The starting design is a 69-residue minibinder with three helices, set against a NusG-like N-terminal domain-containing protein from Acidobacteriota.

Target sequence: MTEGVKLDDLEFSRQELWYAIHTKPRQEDFAEANLRNLGLPTFNPKLKERKLIRGVRQDVIKPLFPSYIFCKFRCRDFLRAVKYARGVRDIVRAGDIPIPVGEEIIAVIRQRMRGGYVVIEPPKFNPGDKVVVEDGPLRGFVGIFERETKDSERVVILLNTIKYQARVVMEREHLKKL

Starting design: MSEVERELREVLEGLERLVEEHEEKYGPLDDIIVLAAYIKALAYAEQVKEGMSREEFLEELREKLEEYR

In silico complex, binder last:
């Protein structure tokens, strides 16, 4: 138990380290601004997705880690100020002891950023994979993945019906593996 | 080992099993998705204030990973 150990006595509390910050819902940017106003380094990675909204593909920008951002500080000097900054719910911690986030984790995320955003690679389908259609007019049907089209945004599947298998071209994002 | 350290260990071992099961069944997950799951597991183990059990948390996490199958 850590109840008898004071934070100020721990060696890491005197070091400037990264911490994960639990923000209020959808207040990642607001919390980041308030922490930066304290003069602290922050990291608030974003994800860029192409989504089909009402039939139109749009770029949507969202937090990579919803409700979490990162902030670098010395606990001895800034723990209370960070915890009570506007937009912040808490600092990720064990009991009363904040848990540092390793520099290597921050570095991995930065290495995946392109143009200020993280890109997540779509799942790879292999020929013969069983797939289910989760959106669109054929939602609920099961098929077999055959191949991608040249643009990789659409795929060809063999759709199982009661009577026949039909070869259908559809949006990659409407499919999941079974 | 403290109770918090044990809970963190148990949750992270659970996450590792979920990832292995997913990858065995569906193929590799993007490293960023695995990292996001890791961050959520750290937050669960270190800030649990509600009645959600570790098993309930891991099942919700499994459902999230299924979005990337």
């Amino acid at each position: 138990m850590t109840e008898g150990v004071k934070l100020d006595d721990l060696e890491f509390s005197r070091q400037e380290l990264w911490y994960a910050i639990h923000t209020k819902p959808r207040q990642e940017d607001f919390a980041e601004a308030n922490l930066r106003n304290l003069g602290l380094p922050t990291f608030n990675p974003k994800l860029k997705e192409r989504k089909l909204i009402r039939g139109v593909r749009q770029d949507v920008i969202k937090p990579l880690f919803p409700s979490y951002i990162f902030c670098k500080f010395r606990c001895r000097d800034f723990l209370r100020a960070v915890k009570y900054a506007r937009g912040v719910r808490d600092i990720v911690r064990a009991g009363d002891i904040p848990i540092p986030v390793g520099e290597e984790i921050i570095a991995v995320i930065r290495q995946r950023m392109r143009g200020g955003y993280v890109v997540i690679e779509p799942p790879k389908f292999n020929p013969g994979d069983k797939v289910v259609v989760e959106d669109g007019p054929l939602r609920g049907f099961v098929g077999i993945f055959e191949r991608e089209t040249k643009d990789s945004e659409r795929v060809v599947i063999l759709l199982n019906t009661i009577k026949y298998q039909a070869r259908v071209v559809m949006e990659r994002e409407h499919l999941k593996k079974l | 080992m403290s109770e918090v350290e044990r809970e963190l260990r148990e949750v992270l071992e659970g996450l590792e099993r979920l990832v292995e099961e997913h990858e065995e069944k569906y193929g590799p997950l993007d490293d960023i998705i695995v990292l996001a799951a890791y961050i959520k597991a750290l937050a669960y183990a270190e800030q649990v204030k509600e009645g959600m059990s570790r098993e309930e948390f891991l099942e919700e996490l499994r459902e999230k990973l299924e979005e990337y199958r």

The binder's second helix lies along a hydrophobic stretch of the target. Its I32, I33, L35, A36, I39 and A43 cover a surface that includes the target's L64, F65, Y68, F70, I105, I109 and I120. Just before this helix, binder D30 forms a salt bridge with target R112. Binder V4 rests on target A94, while binder Y26, E67 and R69 gather around target K176 and K177.

All structures and binding changes here are computed predictions, not measurements. Each variant adds one mutation to the baseline, the best design up to that point.

## Variant 1: E46->R

The modeled complex suggests that E46->R loosens binding relative to the starting design. Binder E46, late in the second helix, only grazes target V92, and with arginine there the binder cannot be placed reliably. Reversing the charge near target R93 may be unfavorable, but that is an inference. The glutamate stays.

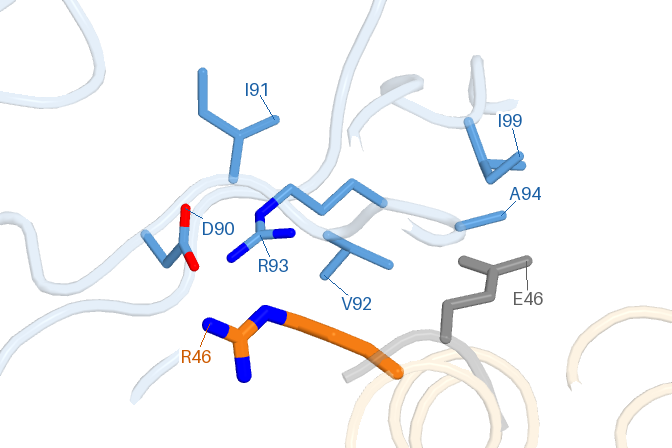
E46->R, overlaid on the earlier design's pose near target D90, V92 and R93, with the old side chain gray, the new one orange and target residues blue. Throughout, dashed lines are the polar contacts of just the one model drawn; the text goes by what most predictions agree on, which may be fewer bonds.

## Variant 2: L35->A

Introduced into the second helix, L35->A improves the predicted affinity. The leucine packs against target I105 and I109, whereas the alanine just brushes them and F65. Binder E46 also comes near the like-charged target D90, hardly an obvious benefit. Since less contact does better here, the leucine may have been holding the helix slightly off the surface. This variant becomes the baseline.

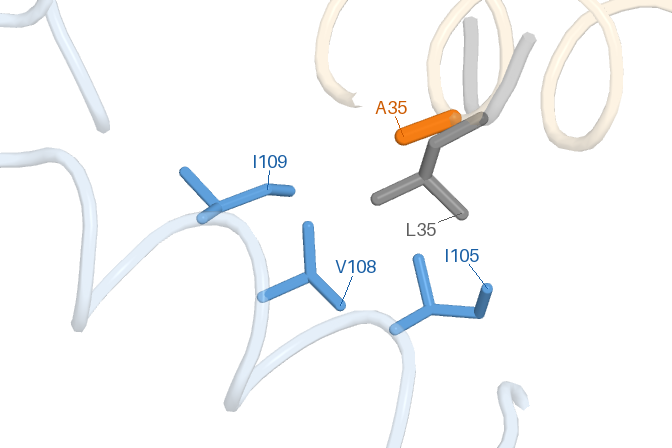
L35->A beside target I105, V108 and I109.

## Variant 3: R69->Y

Carrying R69->Y, the binder is predicted to bind far worse than the baseline. Its C-terminal arginine makes a salt bridge with target E134, leans on K176 and hydrogen-bonds to the backbone of K177. The tyrosine variant has no dependable pose. A neutral, rigid ring cannot replace that ion pair, which plausibly contributes to the loss, and the mutation is dropped.

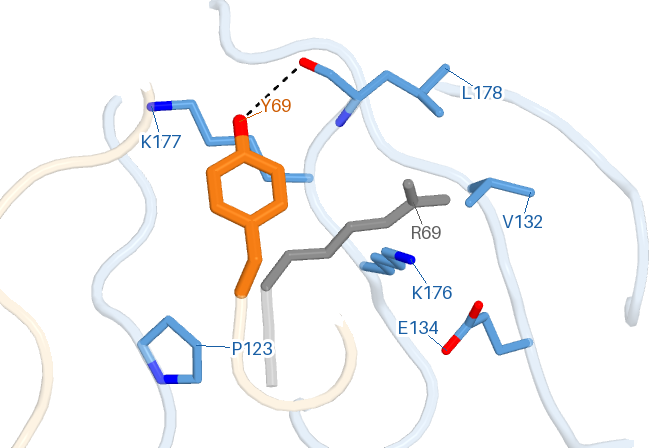
R69->Y near target E134, K176 and K177.

## Variant 4: A43->M

With A43->M in the second helix, the binder is expected to bind about as before. The alanine rests on target Y68, and methionine extends that contact to F65. Elsewhere, binder D31 gains a salt bridge with target R112, and both D31 and A35 meet target V108. In exchange, binder Y26 lets go of target K177 and binder D30 leaves target I120. There is room for a flexible side chain, but the gains and losses seem to cancel, so the baseline is unchanged.

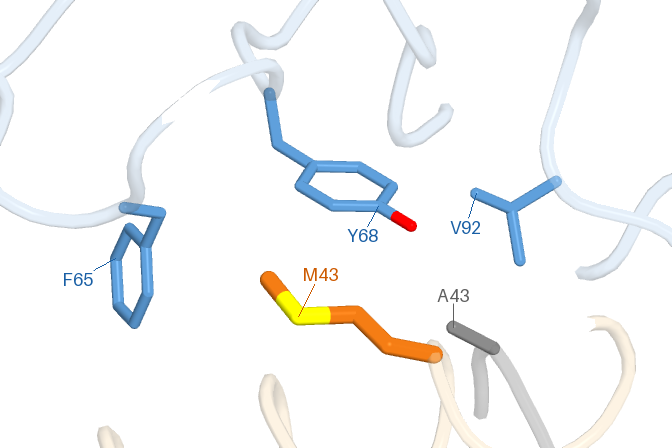
A43->M with target F65, Y68 and V92.

## Variant 5: A43->N

A43->N is predicted to be strongly unfavorable for binding. Where alanine sits against target Y68, asparagine leaves the complex without a clear arrangement. Size alone is an unlikely cause, since methionine fits. More likely, the polar amide is poorly satisfied beside the aromatic ring, and asparagine's low helix propensity may add to the cost. The variant is set aside.

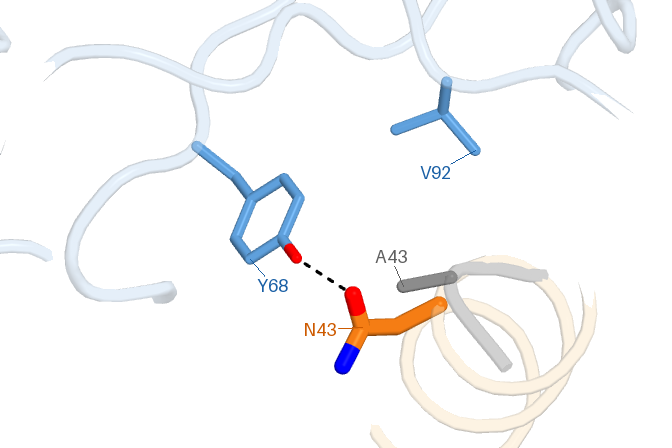
A43->N facing target Y68 and V92.

## Variant 6: E67->L

In the prediction, E67->L appears to compromise binding. Binder E67, in the third helix, hydrogen-bonds to target K176 through its own backbone, and the leucine variant yields no trustworthy pose. Leucine has the same backbone, so this contact does not explain the result. Losing a negative charge near the target's lysines is one possibility. E67 is retained.

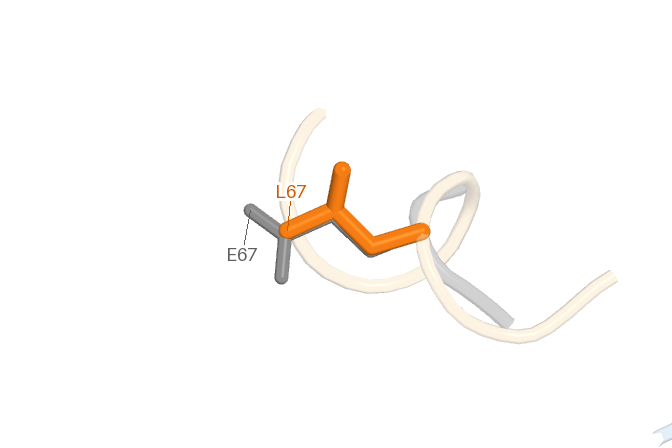
E67->L overlaid on the earlier design's pose, with no target residue close enough to be drawn.

## Variant 7: L8->E

The modeled complex suggests that L8->E greatly weakens binding. Binder L8, in the first helix, makes only glancing contact with target I99, yet with glutamate the binder's position becomes uncertain. So light a contact hardly accounts for so large a change. The leucine may also support the binder's own helical packing, where a charge would be costly, and it remains in the baseline.

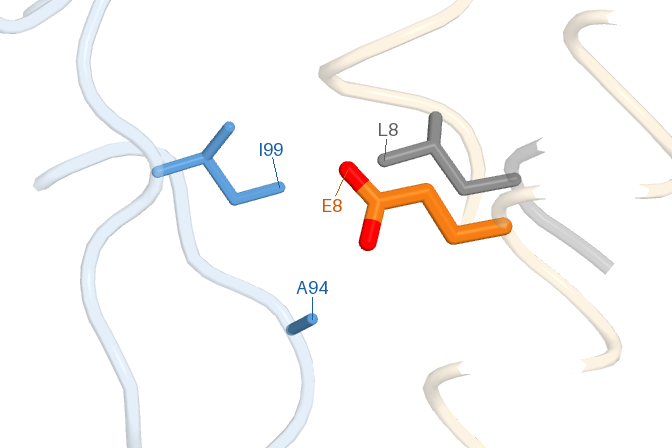
L8->E near target A94 and I99.

## Variant 8: A43->T

Placed in the second helix, A43->T gives a much higher predicted affinity. Threonine packs on target Y68 just as alanine does, and the differences lie around it. Binder E46 gains a hydrogen bond to Y68, and binder D31 picks up target V108 and a salt bridge to R112. Binder Y26 loses target K177, and binder D30 loses target I120.

Most of those shifts also occur with methionine, without benefit, but the E46 hydrogen bond does not. Compact, branched threonine may seat the helix so that this bond can form, while its methyl group offers the ring a nonpolar surface that asparagine lacks. The baseline now carries L35->A and A43->T.

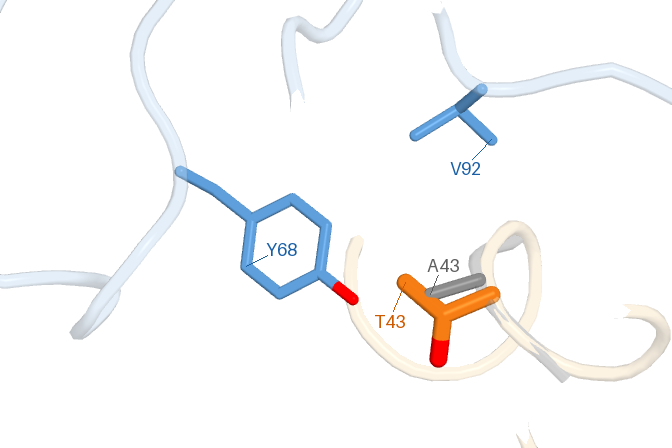
A43->T against target Y68 and V92.

## Variant 9: I39->L

With I39->L, the binder is expected to bind much worse than the baseline. In the middle of the second helix, I39 packs on target F65, F70 and I105. Leucine keeps all three and adds V101. Binder Y26 and D30 regain hydrogen bonds to target K177 and E121, respectively, while binder D31 leaves target V108.

These contacts do not explain the drop. The two side chains are the same size but branch at different carbons, so the pocket may be selective for shape. Isoleucine is kept.

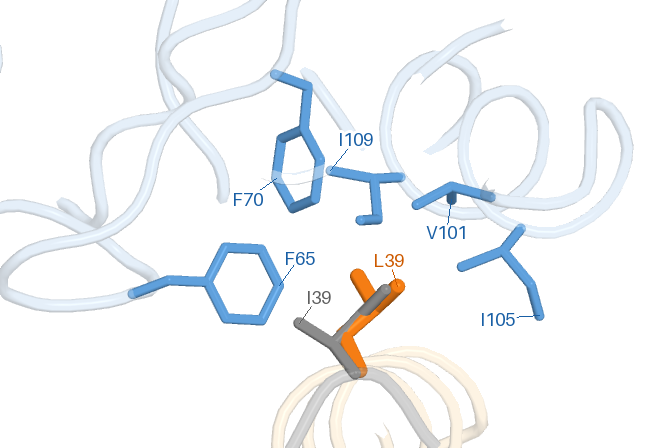
I39->L among target F65, F70, V101 and I105.

## Variant 10: R69->Q

After R69->Q, the binder is predicted to engage the target less readily. In the current baseline, the terminal arginine lies near the like-charged target K176, with no salt bridge to E134. Removing its charge might seem helpful, but glutamine finds no lasting contact. Binder I32 also loses target V118, while binder E5 meets target A94. Arginine may offer reach and charge that a single pose understates, and it stays.

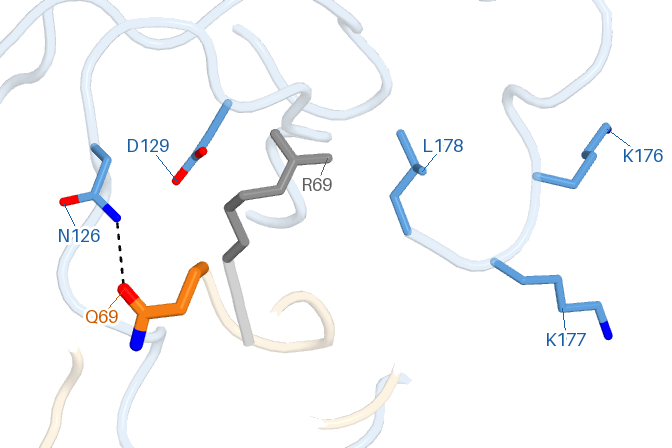
R69->Q near target D129, K176 and K177.

## Variant 11: A36->E

A36->E has essentially no effect on predicted binding. Both alanine and glutamate pack on target F65 from the second helix, the glutamate presumably through its nonpolar stem. Binder Y26 recovers its contacts with target K177, and binder D30 returns to target I120, without a net benefit. The site apparently accepts a longer, charged residue, though the carboxylate finds no partner. The baseline keeps its alanine.

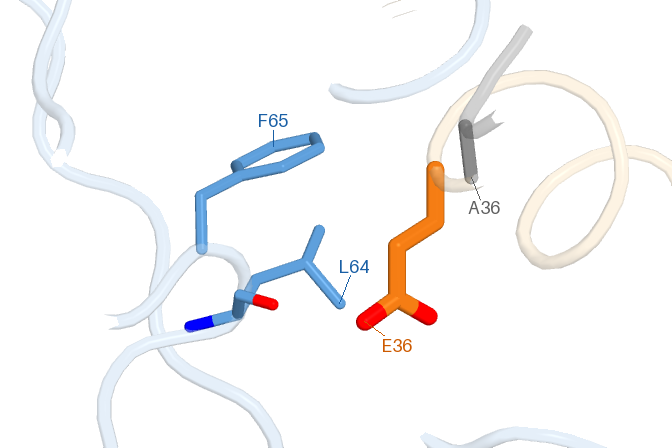
A36->E beside target L64 and F65.

## Variant 12: V4->R

V4->R appears to reduce the computed affinity. Near the start of the first helix, valine rests on target A94. Arginine contacts G95 instead, and binder E5 takes over at A94. Farther away, binder I32 loses target V118, and binder E46 loses its hydrogen bond to target Y68. A long, charged residue at this small nonpolar contact may nudge the whole binder out of position. The mutation is not kept.

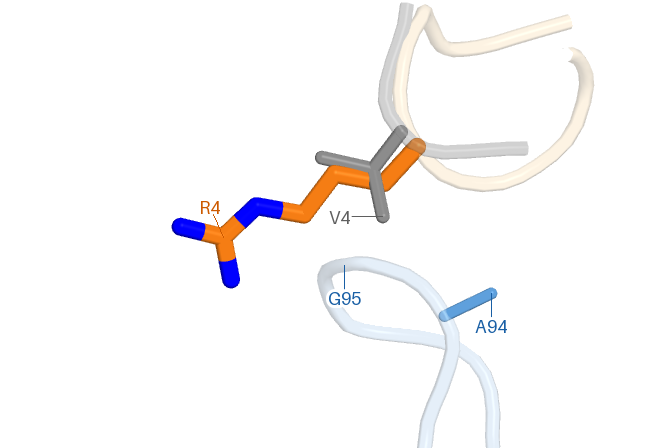
V4->R at the target loop holding A94 and G95.

## Variant 13: R69->N

Modeling suggests that R69->N loosens binding compared with the baseline. The arginine's proximity to target K176 gives way to an asparagine with no stable partner. As with glutamine, binder E5 gains target A94 and binder I32 loses target V118. Three neutral replacements have now fared worse, which suggests a preference for arginine's length or charge, although the baseline's contacts do not show why. R69 stays.

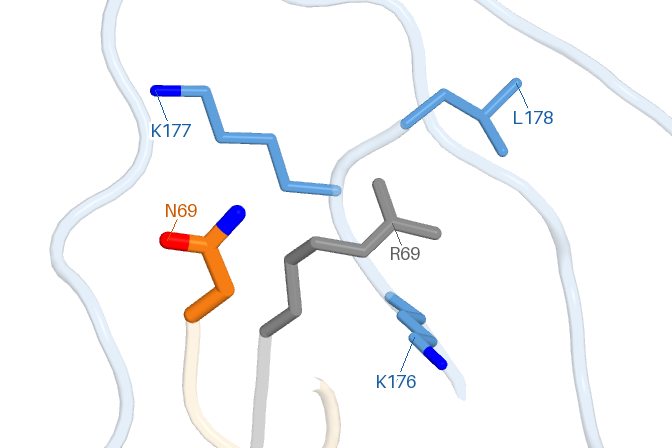
R69->N near target K176, K177 and L178.

## Variant 14: D30->E

Introduced into the loop before the second helix, D30->E sharply lowers the predicted affinity. Both acids form the salt bridge with target R112, but other contacts change. Binder E46 loses hydrogen bonds to target H22 and Y68, and binder I32 leaves target V118. Binder E5 and E67 meet target A94 and P123, respectively, and binder R69 approaches the like-charged target K177.

Keeping the salt bridge with one extra methylene may displace the helix that follows. Aspartate is also well suited to capping the start of a helix, and it is retained.

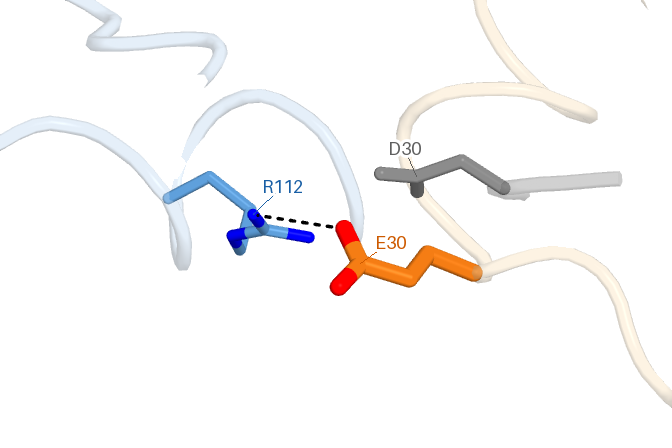
D30->E with target R112.

## Variant 15: A36->R

Carrying A36->R, the binder is predicted to bind better than the baseline. Arginine keeps alanine's contact with target F65, adds packing on L64 and hydrogen-bonds to the L64 backbone. Binder D30 regains target I120 and the backbone of E121, and binder Y26 again bonds to target K177. Binder D31 gives up target V108 and R112.

Glutamate at this position restores some of the same contacts without a gain, which points to the interaction with target L64. Arginine can lay its stem on a hydrophobic surface and donate a hydrogen bond to a backbone carbonyl, whereas glutamate's carboxylate cannot donate one. The mutation joins the baseline.

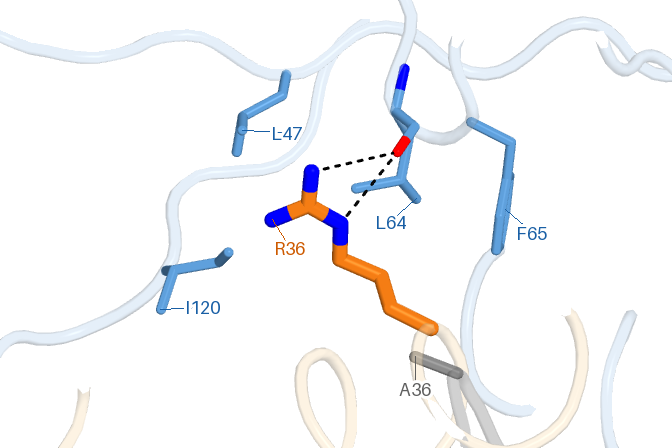
A36->R with target L47, L64, F65 and I120.

## Variant 16: R36->K

With R36->K, the binder is expected to bind much as before. Lysine reproduces the packing on target L64 and F65 and the hydrogen bond to the L64 backbone. A long stem ending in a positively charged donor therefore seems sufficient. As lysine brings no clear advantage, arginine remains.

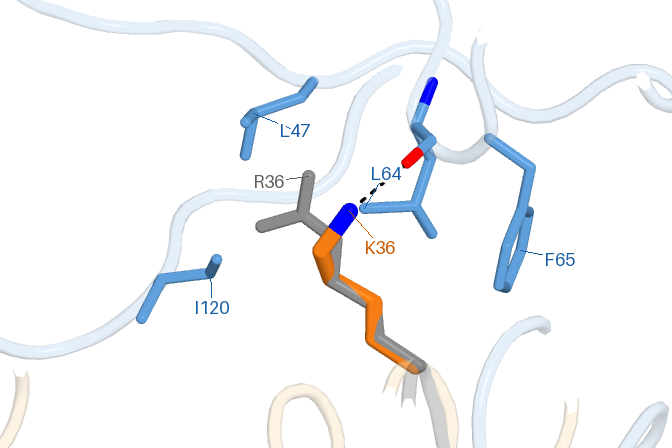
R36->K with target L47, L64, F65 and I120.

## Variant 17: R36->S

R36->S is strongly unfavorable in the prediction. Serine still touches target F65 but loses both interactions with L64. Binder I32 also leaves target L64, and binder D30 leaves target I120 and E121. Binder D31 returns to target V108 and R112, and binder A35 meets V108, but these do not compensate. Serine can donate a hydrogen bond, yet it is probably too short to reach the target's backbone. The baseline stands.

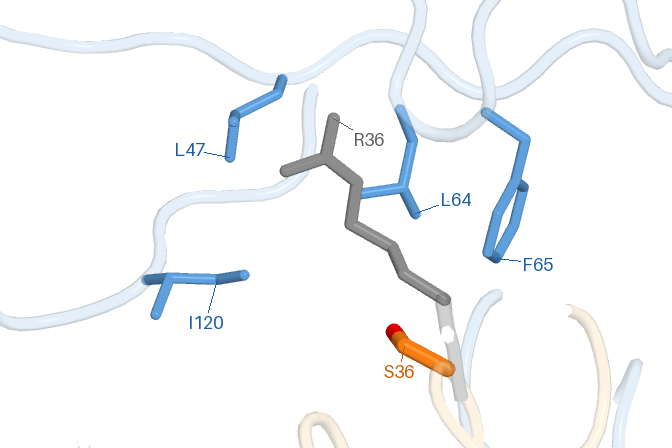
R36->S with target L47, L64, F65 and I120.

## The final design

The best design carries L35->A, A36->R and A43->T, all in the second helix. It has a confidently modeled interface and is predicted to bind far better than the starting design.

Final design: MSEVERELREVLEGLERLVEEHEEKYGPLDDIIVARAYIKALTYAEQVKEGMSREEFLEELREKLEEYR

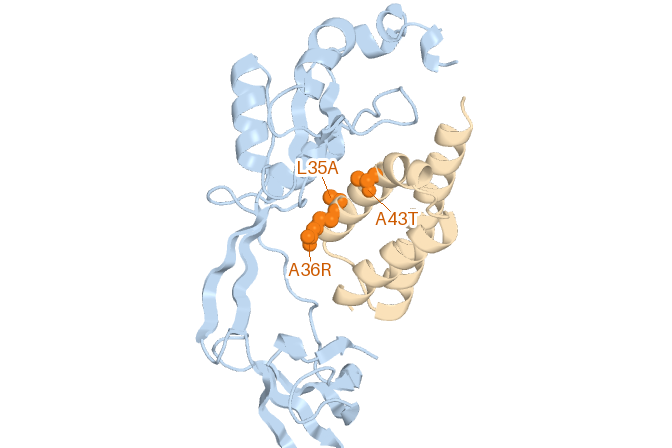
The final complex, with the target pale blue, the binder pale orange and the side chains that differ from the start shown as orange spheres.

## What this target wants from a binder

The predictions favor a helix fitted closely to the target's hydrophobic surface. Binder I32 and I33 cover target I120, and binder I39 sits against target F65, F70 and I105, where even leucine is a poor substitute. At binder position 35, alanine suits target I109 better than leucine does. At position 43, threonine is preferred against target Y68, alanine and methionine are tolerated, and asparagine is best avoided.

Around this core, the predictions favor polar groups with the right reach. Binder position 36 does best with arginine or lysine, long enough to bond to the backbone of target L64. Position 30 calls for aspartate rather than glutamate opposite target R112, and glutamate at 46 supplies hydrogen bonds to target H22 and Y68.

At the edges, the models prefer nonpolar V4 and L8 on the binder, beside target A94 and I99, and charged E67 and R69 near target K176, with R69 pairing with target E134 in the final pose. They argue against adding charge at positions 4 and 8, removing it at 67 and 69, reversing it at 46, or shortening 36 to serine.